Engineer: The target is UPF0045 protein CPE1503, with this sequence: MDTCNVSLQILPSVEDSRLYEVVDKVIEYIESTGVKFEVGPMETTMEGKIDDLLEIVKKSQEICIEEGAGRVISIVKIDYKKGGVTMDEKVGKYR

The starting nanobody is: EVQLVESGGGVVQPGGSLRLSCAASGFTSDDVSDYWYRQAAGIERELIAAIFRGGWIYYVDSVKGRFTISRDNSENTMYLQMNSLRAEDTGLYYCARAEFSGDRNRRRVEFIWGQGTLVTVSS

Structure prediction before any mutation:
């Protein structure tokens, strides 16, 4: 499988005061997977094999539910190309 | 030199208990996450328990209620108490520590791994 980019904006239905707490736990889980990732103000972008990244999306939703979310909306963007894509080729020059 | 050394593995009967230890040395930062992974034969390493840098504790569903992760900062040692062991818990158990170095646009995570300690659950 070629390397792709997957972005995730996870929107758990929790009290406003807990929103960032729950989102931070999702980000900590993503850190634990070892994938290359970048946290943005609206979303977290991950780089790797599509099946691994989609499993991370699934687990991220489960974490939110375990944290008390009544509902979770996930907005996912996938950039896939034969031969692969990387985050560095898109944004490396701005860093 | 930074090091993680696991101990406490062994052979145990189903329903038994083991306590794994992970001694850390050479680390200079308290901004870390600590993990236990396990690897059964022919399977990729899976995360089973973590104490994340924010202090929250995660368990994979298959070990919830049976395993307990803890950390003793004064001895720089992490533990995994494993109760009600099953045959499917057999595997190599690795501790790991992630040290974080942040910048505004990108977080760097460097994993340090132990050598692994074998747990065999068999009658």
């Amino acid at each position: 499988m070629d390397t792709c980019n997957v972005s995730l904006q996870i929107l758990p239905s929790v009290e406003d005061s807990r929103l960032y707490e729950v989102v931070d736990k999702v980000i900590e889980y993503i850190e634990s997977t070892g994938v290359k990732f970048e946290v943005g103000p609206m979303e977290t972008t991950m780089e790797g094999k599509i099946d691994d990244l989609l499993e991370i999306v699934k687990k991220s939703q489960e974490i939110c539910i375990e944290e008390g979310a009544g509902r979770v909306i996930s907005i996912v963007k996938i950039d896939y190309k034969k031969g692969g894509v990387t985050m560095d080729e898109k944004v490396g020059k701005y860093r | 030199e930074v090091q993680l050394v696991e101990s406490g593995g062994g052979v145990v009967q189903p329903g038994g208990s083991l306590r794994l230890s992970c001694a850390a040395s050479g680390f200079t930062s308290d901004d870390v996450s600590d993990y236990w992974y396990r690897q059964a034969a022919g399977i990729e390493r899976e995360l089973i328990a973590a104490i994340f840098r924010g202090g929250w504790i995660y368990y994979v569903d298959s070990v919830k209620g049976r395993f307990t992760i803890s950390r003793d900062n004064s001895e720089n040692t992490m533990y995994l108490q494993m109760n009600s062991l099953r045959a499917e818990d057999t595997g190599l158990y690795y501790c790991a520590r992630a040290e974080f170095s942040g910048d505004r646009n990108r977080r760097r995570v460097e994993f340090i791994w132990g050598q692994g300690t074998l747990v065999t659950v068999s009658s």

Analyst: All structures and outcomes here are computed, and none is measured by experiment.

Engineer: Numbering sequentially along each chain, the first step changes binder tryptophan 56 to aspartate and arginine 107 to lysine. Does this variant bind more tightly than the starting baseline?

Analyst: No, less tightly, by prediction. CDR2 trades an aromatic ring for an acid, while CDR3 keeps its positive charge. Neither design has a reliable placement on the target, so contacts cannot explain the loss.

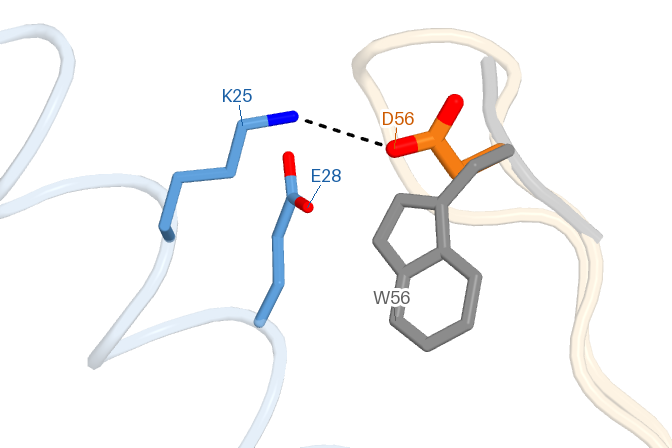
Tryptophan 56 to aspartate near target Lys25 and Glu28, with the old binder laid onto the new pose, the old side chain gray, the new one orange and target residues blue. Only one of the repeated predictions is pictured each time, with dashes for its possible hydrogen bonds; a bond that most other predictions lack is treated as absent in the text.

Engineer: True or false: phenylalanine 52 to tyrosine with tryptophan 56 to asparagine would favor binding.

Analyst: False; the pair is predicted to disfavor it. Both substitutions make CDR2 more polar, but what they touch is uncertain.

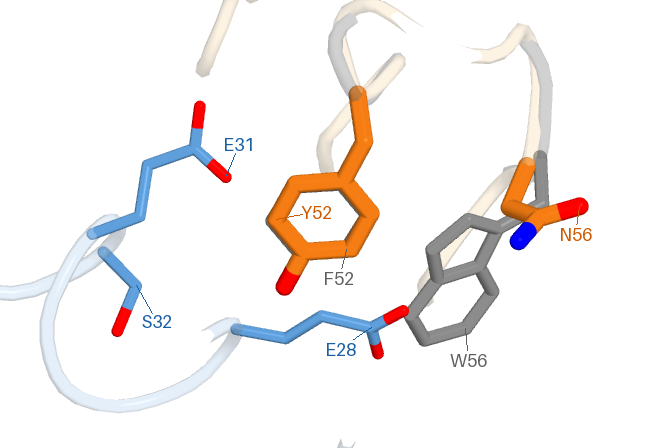
Phenylalanine 52 to tyrosine and tryptophan 56 to asparagine, overlaid near target Glu28, Glu31 and Ser32.

Engineer: Do tryptophan 56 to tyrosine and phenylalanine 111 to serine tighten or loosen the complex?

Analyst: They loosen the modelled complex. CDR2 gets a smaller ring and CDR3 loses one. Reduced nonpolar surface may matter, though there is no dependable geometry to confirm it.

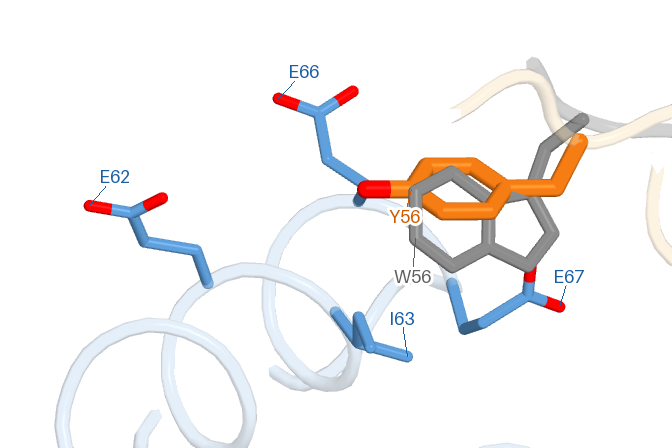
Tryptophan 56 to tyrosine, overlaid near target Glu62, Ile63, Glu66 and Glu67.

Engineer: Assess whether tryptophan 56 to lysine with phenylalanine 100 to aspartate damages binding.

Analyst: It does; predicted binding suffers. Charges replace rings in CDR2 and CDR3. Charges are costly to bury, but the placement is too uncertain to say whether these are buried.

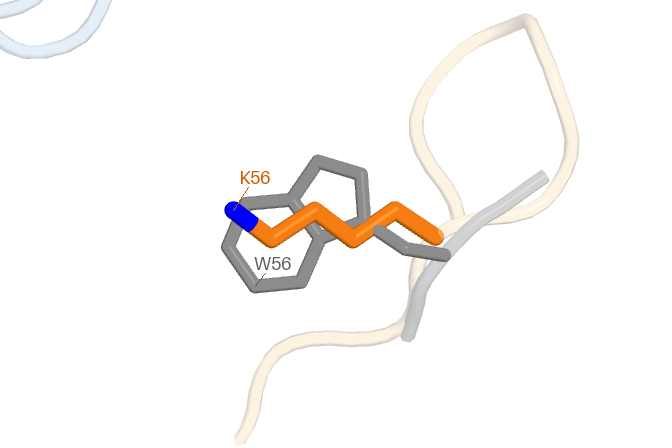
Tryptophan 56 to lysine in overlay, with no target residue close enough to draw.

Engineer: With phenylalanine 52 to tryptophan and arginine 53 to leucine, does the nanobody bind more tightly than the baseline?

Analyst: No, it is expected to bind less tightly. CDR2 gains a larger ring and loses a charge, so simply adding hydrophobicity does not seem sufficient. The contacts remain unresolved.

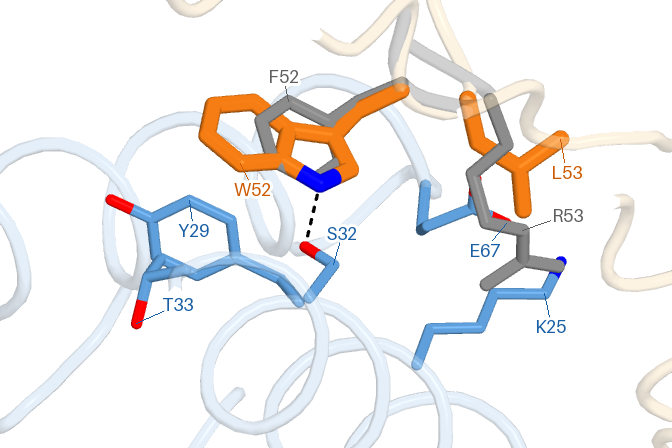
Phenylalanine 52 to tryptophan and arginine 53 to leucine, overlaid near target Lys25, Tyr29, Ser32, Thr33 and Glu67.

Engineer: True or false: phenylalanine 52 to tyrosine with tryptophan 56 to proline would favor binding.

Analyst: False; computed binding weakens. Tyrosine adds a hydroxyl, while proline removes an aromatic ring and constrains the CDR2 backbone. No trustworthy contacts point to a cause, and the start remains the baseline.

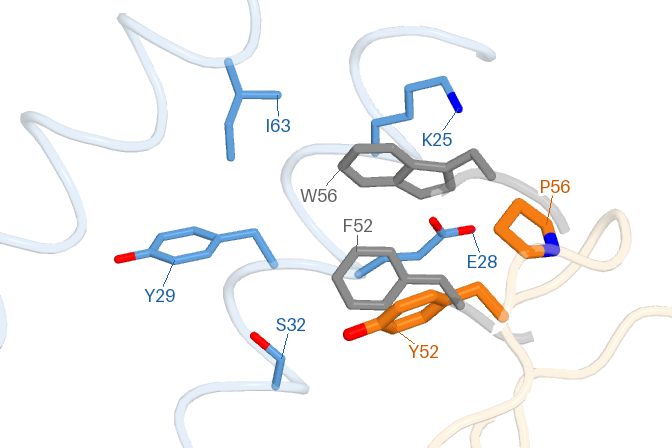
Phenylalanine 52 to tyrosine and tryptophan 56 to proline, with target Lys25, Glu28, Tyr29, Ser32 and Ile63.

Engineer: Do phenylalanine 100 to histidine and arginine 107 to glycine tighten or loosen the complex?

Analyst: They tighten the modelled complex, and both enter the baseline. The binder now has a defined placement. In CDR3, His100 only grazes target Glu31, while Gly107 makes a backbone-to-backbone hydrogen bond with Phe37 in a target strand. Shedding the long arginine may let the main chains meet, although this step does not separate the two substitutions.

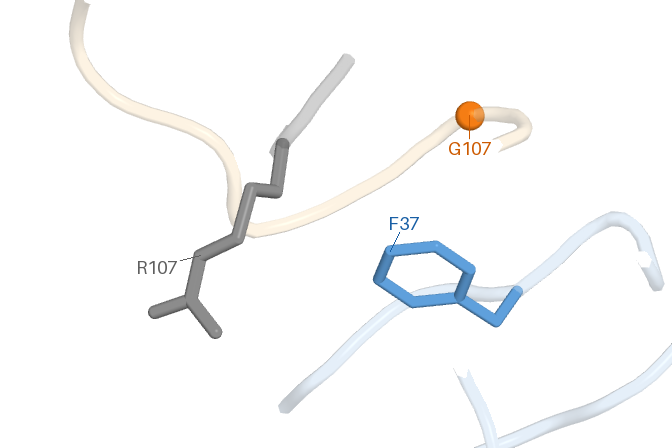
Arginine 107 to glycine, overlaid beside target Phe37.

Engineer: Assess whether arginine 106 to glutamate with arginine 108 to tyrosine damages binding.

Analyst: It does; predicted binding suffers. Binder Arg106 lies against target Glu38 and Arg95, close to the latter's like charge. Glutamate forms a salt bridge with Arg95 but now sits by the negative Glu38, apparently exchanging one repulsion for another. Binder Tyr108 still rests on target Lys36, but lacks the arginine's hydrogen bond to the backbone of target Gly34.

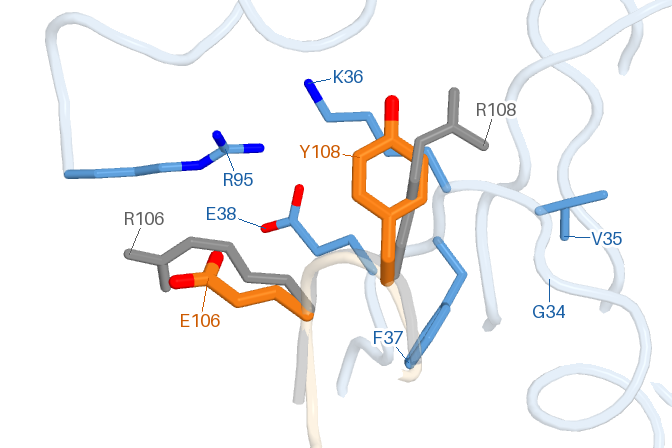
Arginine 106 to glutamate and arginine 108 to tyrosine, with target Gly34 through Glu38 and Arg95.

Engineer: Does the variant with tryptophan 56 to tyrosine and arginine 106 to phenylalanine bind more tightly than the baseline?

Analyst: No, far less tightly in the prediction. In the baseline, Trp56 leans on target helix residues Lys25 and Glu28, and Arg106 on target Glu38 and Arg95. The variant no longer docks convincingly. A smaller ring may cover the helix less well, but either substitution could be responsible.

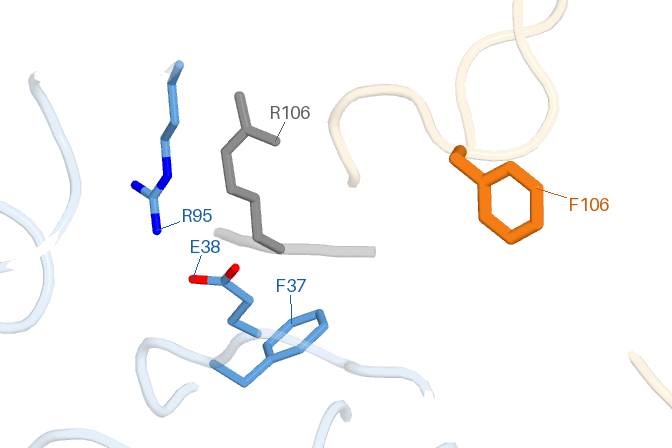
Arginine 106 to phenylalanine, laid onto the earlier pose beside target Phe37, Glu38 and Arg95.

Engineer: True or false: phenylalanine 52 to glycine with arginine 108 to lysine would favor binding.

Analyst: False; predicted binding falls sharply, and the placement becomes unreliable. Glycine removes the ring that covers target Glu28, Tyr29 and Ser32. Lysine keeps the charge of binder Arg108, but may not reproduce its hydrogen bond to target Gly34 or its fit against Lys36.

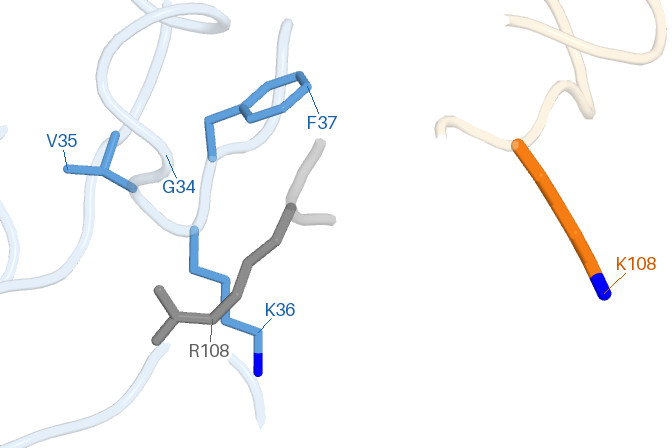
Arginine 108 to lysine, laid onto the earlier pose beside target Gly34 through Phe37.

Engineer: Do binder valine 32 to tyrosine and glycine 54 to serine tighten or loosen the complex?

Analyst: They tighten the modelled complex greatly, and both carry forward. Binder Gly54 has no lasting target contact, whereas Ser54 hydrogen-bonds to target Glu28 through both backbone and side chain. A backbone amide and a short hydroxyl suit a carboxylate well, making this a plausible source of the gain. Position 32 in CDR1 has no consistent target contact before or after, though it could contribute indirectly.

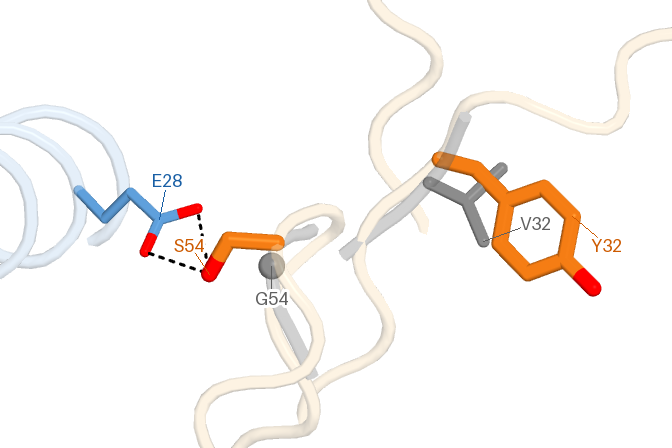
Glycine 54 to serine and valine 32 to tyrosine, with target Glu28.

Engineer: Assess whether phenylalanine 52 to histidine, arginine 108 to methionine and phenylalanine 111 to glutamine together damage binding.

Analyst: They do; predicted binding suffers badly. Binder His52 keeps contact with target Glu28 but loses Ser32. Met108 touches target Val35 and Lys36, but its side chain cannot donate the hydrogen bond to Gly34. Gln111 replaces packing against target Ser32 with a hydrogen bond to its backbone. Elsewhere, binder Arg53 gains a salt bridge to target Glu31, His100 settles against that glutamate, and Val109 meets target Phe37. The losses appear to outweigh these additions.

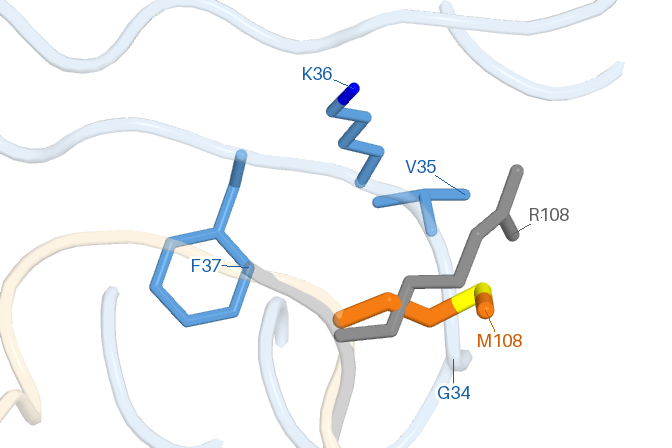
Arginine 108 to methionine, with target Gly34 through Phe37.

Engineer: With tyrosine 35 to alanine and tryptophan 56 to leucine, does the nanobody bind more tightly than the baseline?

Analyst: No, far less tightly, by prediction. In CDR1, alanine loses the tyrosine's contact with target Ser32. Binder Trp56 spans target Lys25, Glu28 and Ile63, while leucine reaches only Lys25. The smaller side chains probably leave too much helical surface uncovered, despite new polar links from binder Arg53 to target Glu28 and Glu31, and from binder His100 to Glu31.

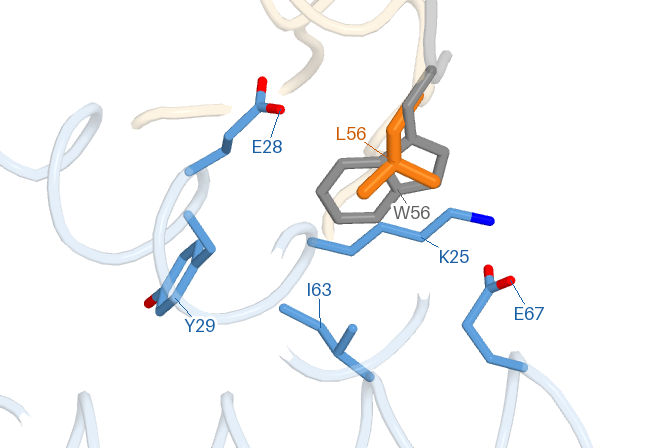
Tryptophan 56 to leucine, with target Lys25, Glu28, Tyr29, Ile63 and Glu67.

Engineer: True or false: phenylalanine 52 to methionine with arginine 106 to isoleucine would favor binding.

Analyst: False; predicted binding is about the same, so the baseline stays. Methionine preserves the packing against target Glu28 and Ser32. Isoleucine still meets target Glu38 and Arg95, without the like charge. Binder Arg53 also gains the salt bridge to target Glu31, and Phe111 reaches target Gly34. The contacts do not explain why no benefit follows.

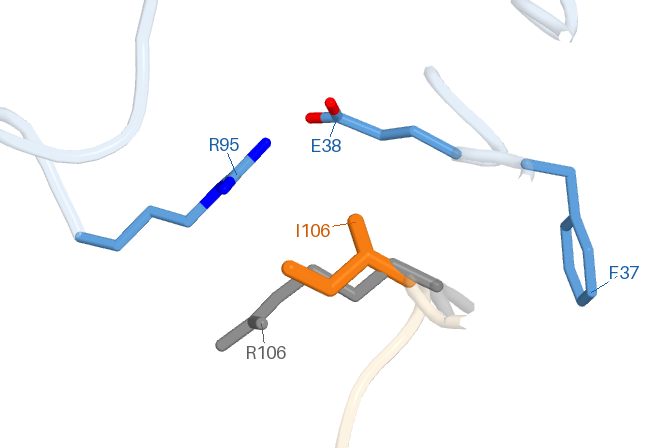
Arginine 106 to isoleucine, with target Phe37, Glu38 and Arg95.

Engineer: Do phenylalanine 52 to methionine, histidine 100 to phenylalanine and arginine 106 to tyrosine tighten or loosen the complex?

Analyst: They tighten the modelled complex, and all three are kept. Met52 again holds the contacts with target Glu28 and Ser32. The restored Phe100 presses against target Glu31, which histidine only brushes. Tyr106 lies along target Glu38 and Arg95 with no charge to repel either. Binder Arg53 bridges to target Glu31 and Val109 meets target Phe37, though both contacts also occur in a much poorer variant. The previous step hints that positions 100 and 106 matter more here than methionine, but neither is isolated.

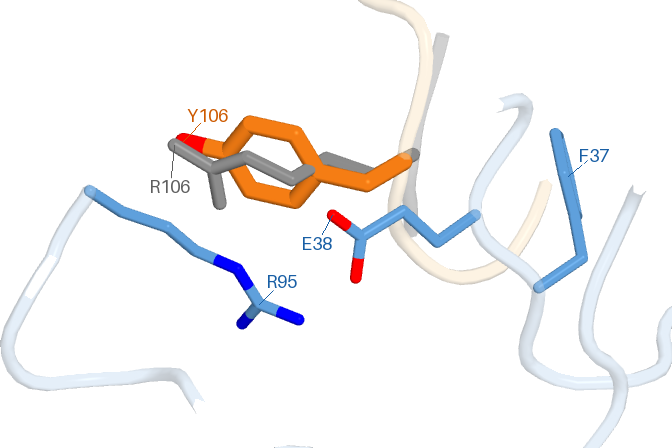
Arginine 106 to tyrosine, with target Phe37, Glu38 and Arg95.

Engineer: Assess whether arginine 53 to glycine with serine 54 to threonine damages binding.

Analyst: It does; predicted binding suffers greatly, and the baseline stands. The variant has no credible placement. Glycine cannot make the salt bridge to target Glu31, and threonine's extra methyl group might disturb the hydrogen bonds to target Glu28. Either could account for the loss.

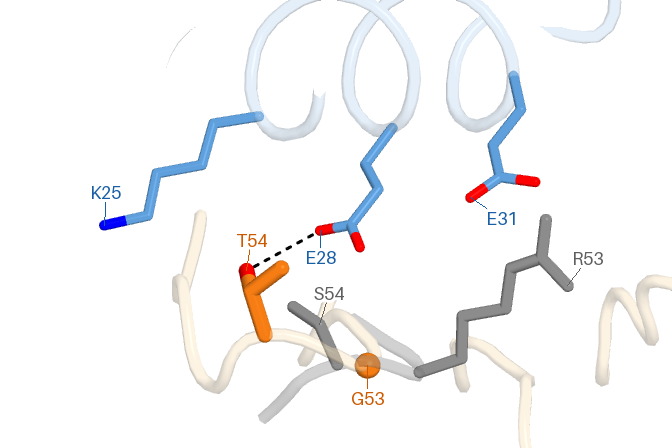
Serine 54 to threonine and arginine 53 to glycine, with target Lys25, Glu28 and Glu31.

Engineer: Which design is best overall?

Analyst: The step fifteen design, whose predicted binding is far better than the start's. It carries valine 32 to tyrosine, phenylalanine 52 to methionine, glycine 54 to serine, arginine 106 to tyrosine and arginine 107 to glycine: EVQLVESGGGVVQPGGSLRLSCAASGFTSDDYSDYWYRQAAGIERELIAAIMRSGWIYYVDSVKGRFTISRDNSENTMYLQMNSLRAEDTGLYYCARAEFSGDRNYGRVEFIWGQGTLVTVSS

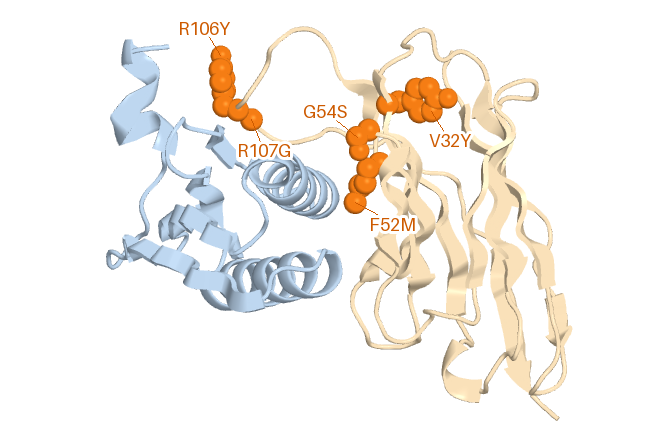
The whole final complex, with the target pale blue, the binder pale orange and side chains that differ from the start as orange spheres.

Engineer: What does this target want from a binder?

Analyst: On the target's helices, the predictions favor broad packing alongside polar anchors. Binder Trp56 covers target Lys25, Glu28 and Ile63, Tyr58 meets target Tyr29, and Phe100 meets target Glu31. Binder Tyr35, Phe111 and a methionine or phenylalanine at 52 surround target Ser32. The anchors are a small hydroxyl at binder 54 for target Glu28 and arginine at 53 for target Glu31.

Along the target's strand, they favor main-chain pairing, with binder Asn105 bonding to target Val39 and Gly107 to target Phe37. Between them, an uncharged Tyr106 suits the opposite charges of target Glu38 and Arg95, while binder Arg108 reaches the backbone of target Gly34.

Because substitutions come in groups, single-position preferences are inferences. Still, the predictions disfavor variants that replace binder Trp56 or Arg108, remove the Arg53 charge, or put small or polar side chains in place of those around target Ser32, even when new hydrogen bonds appear nearby.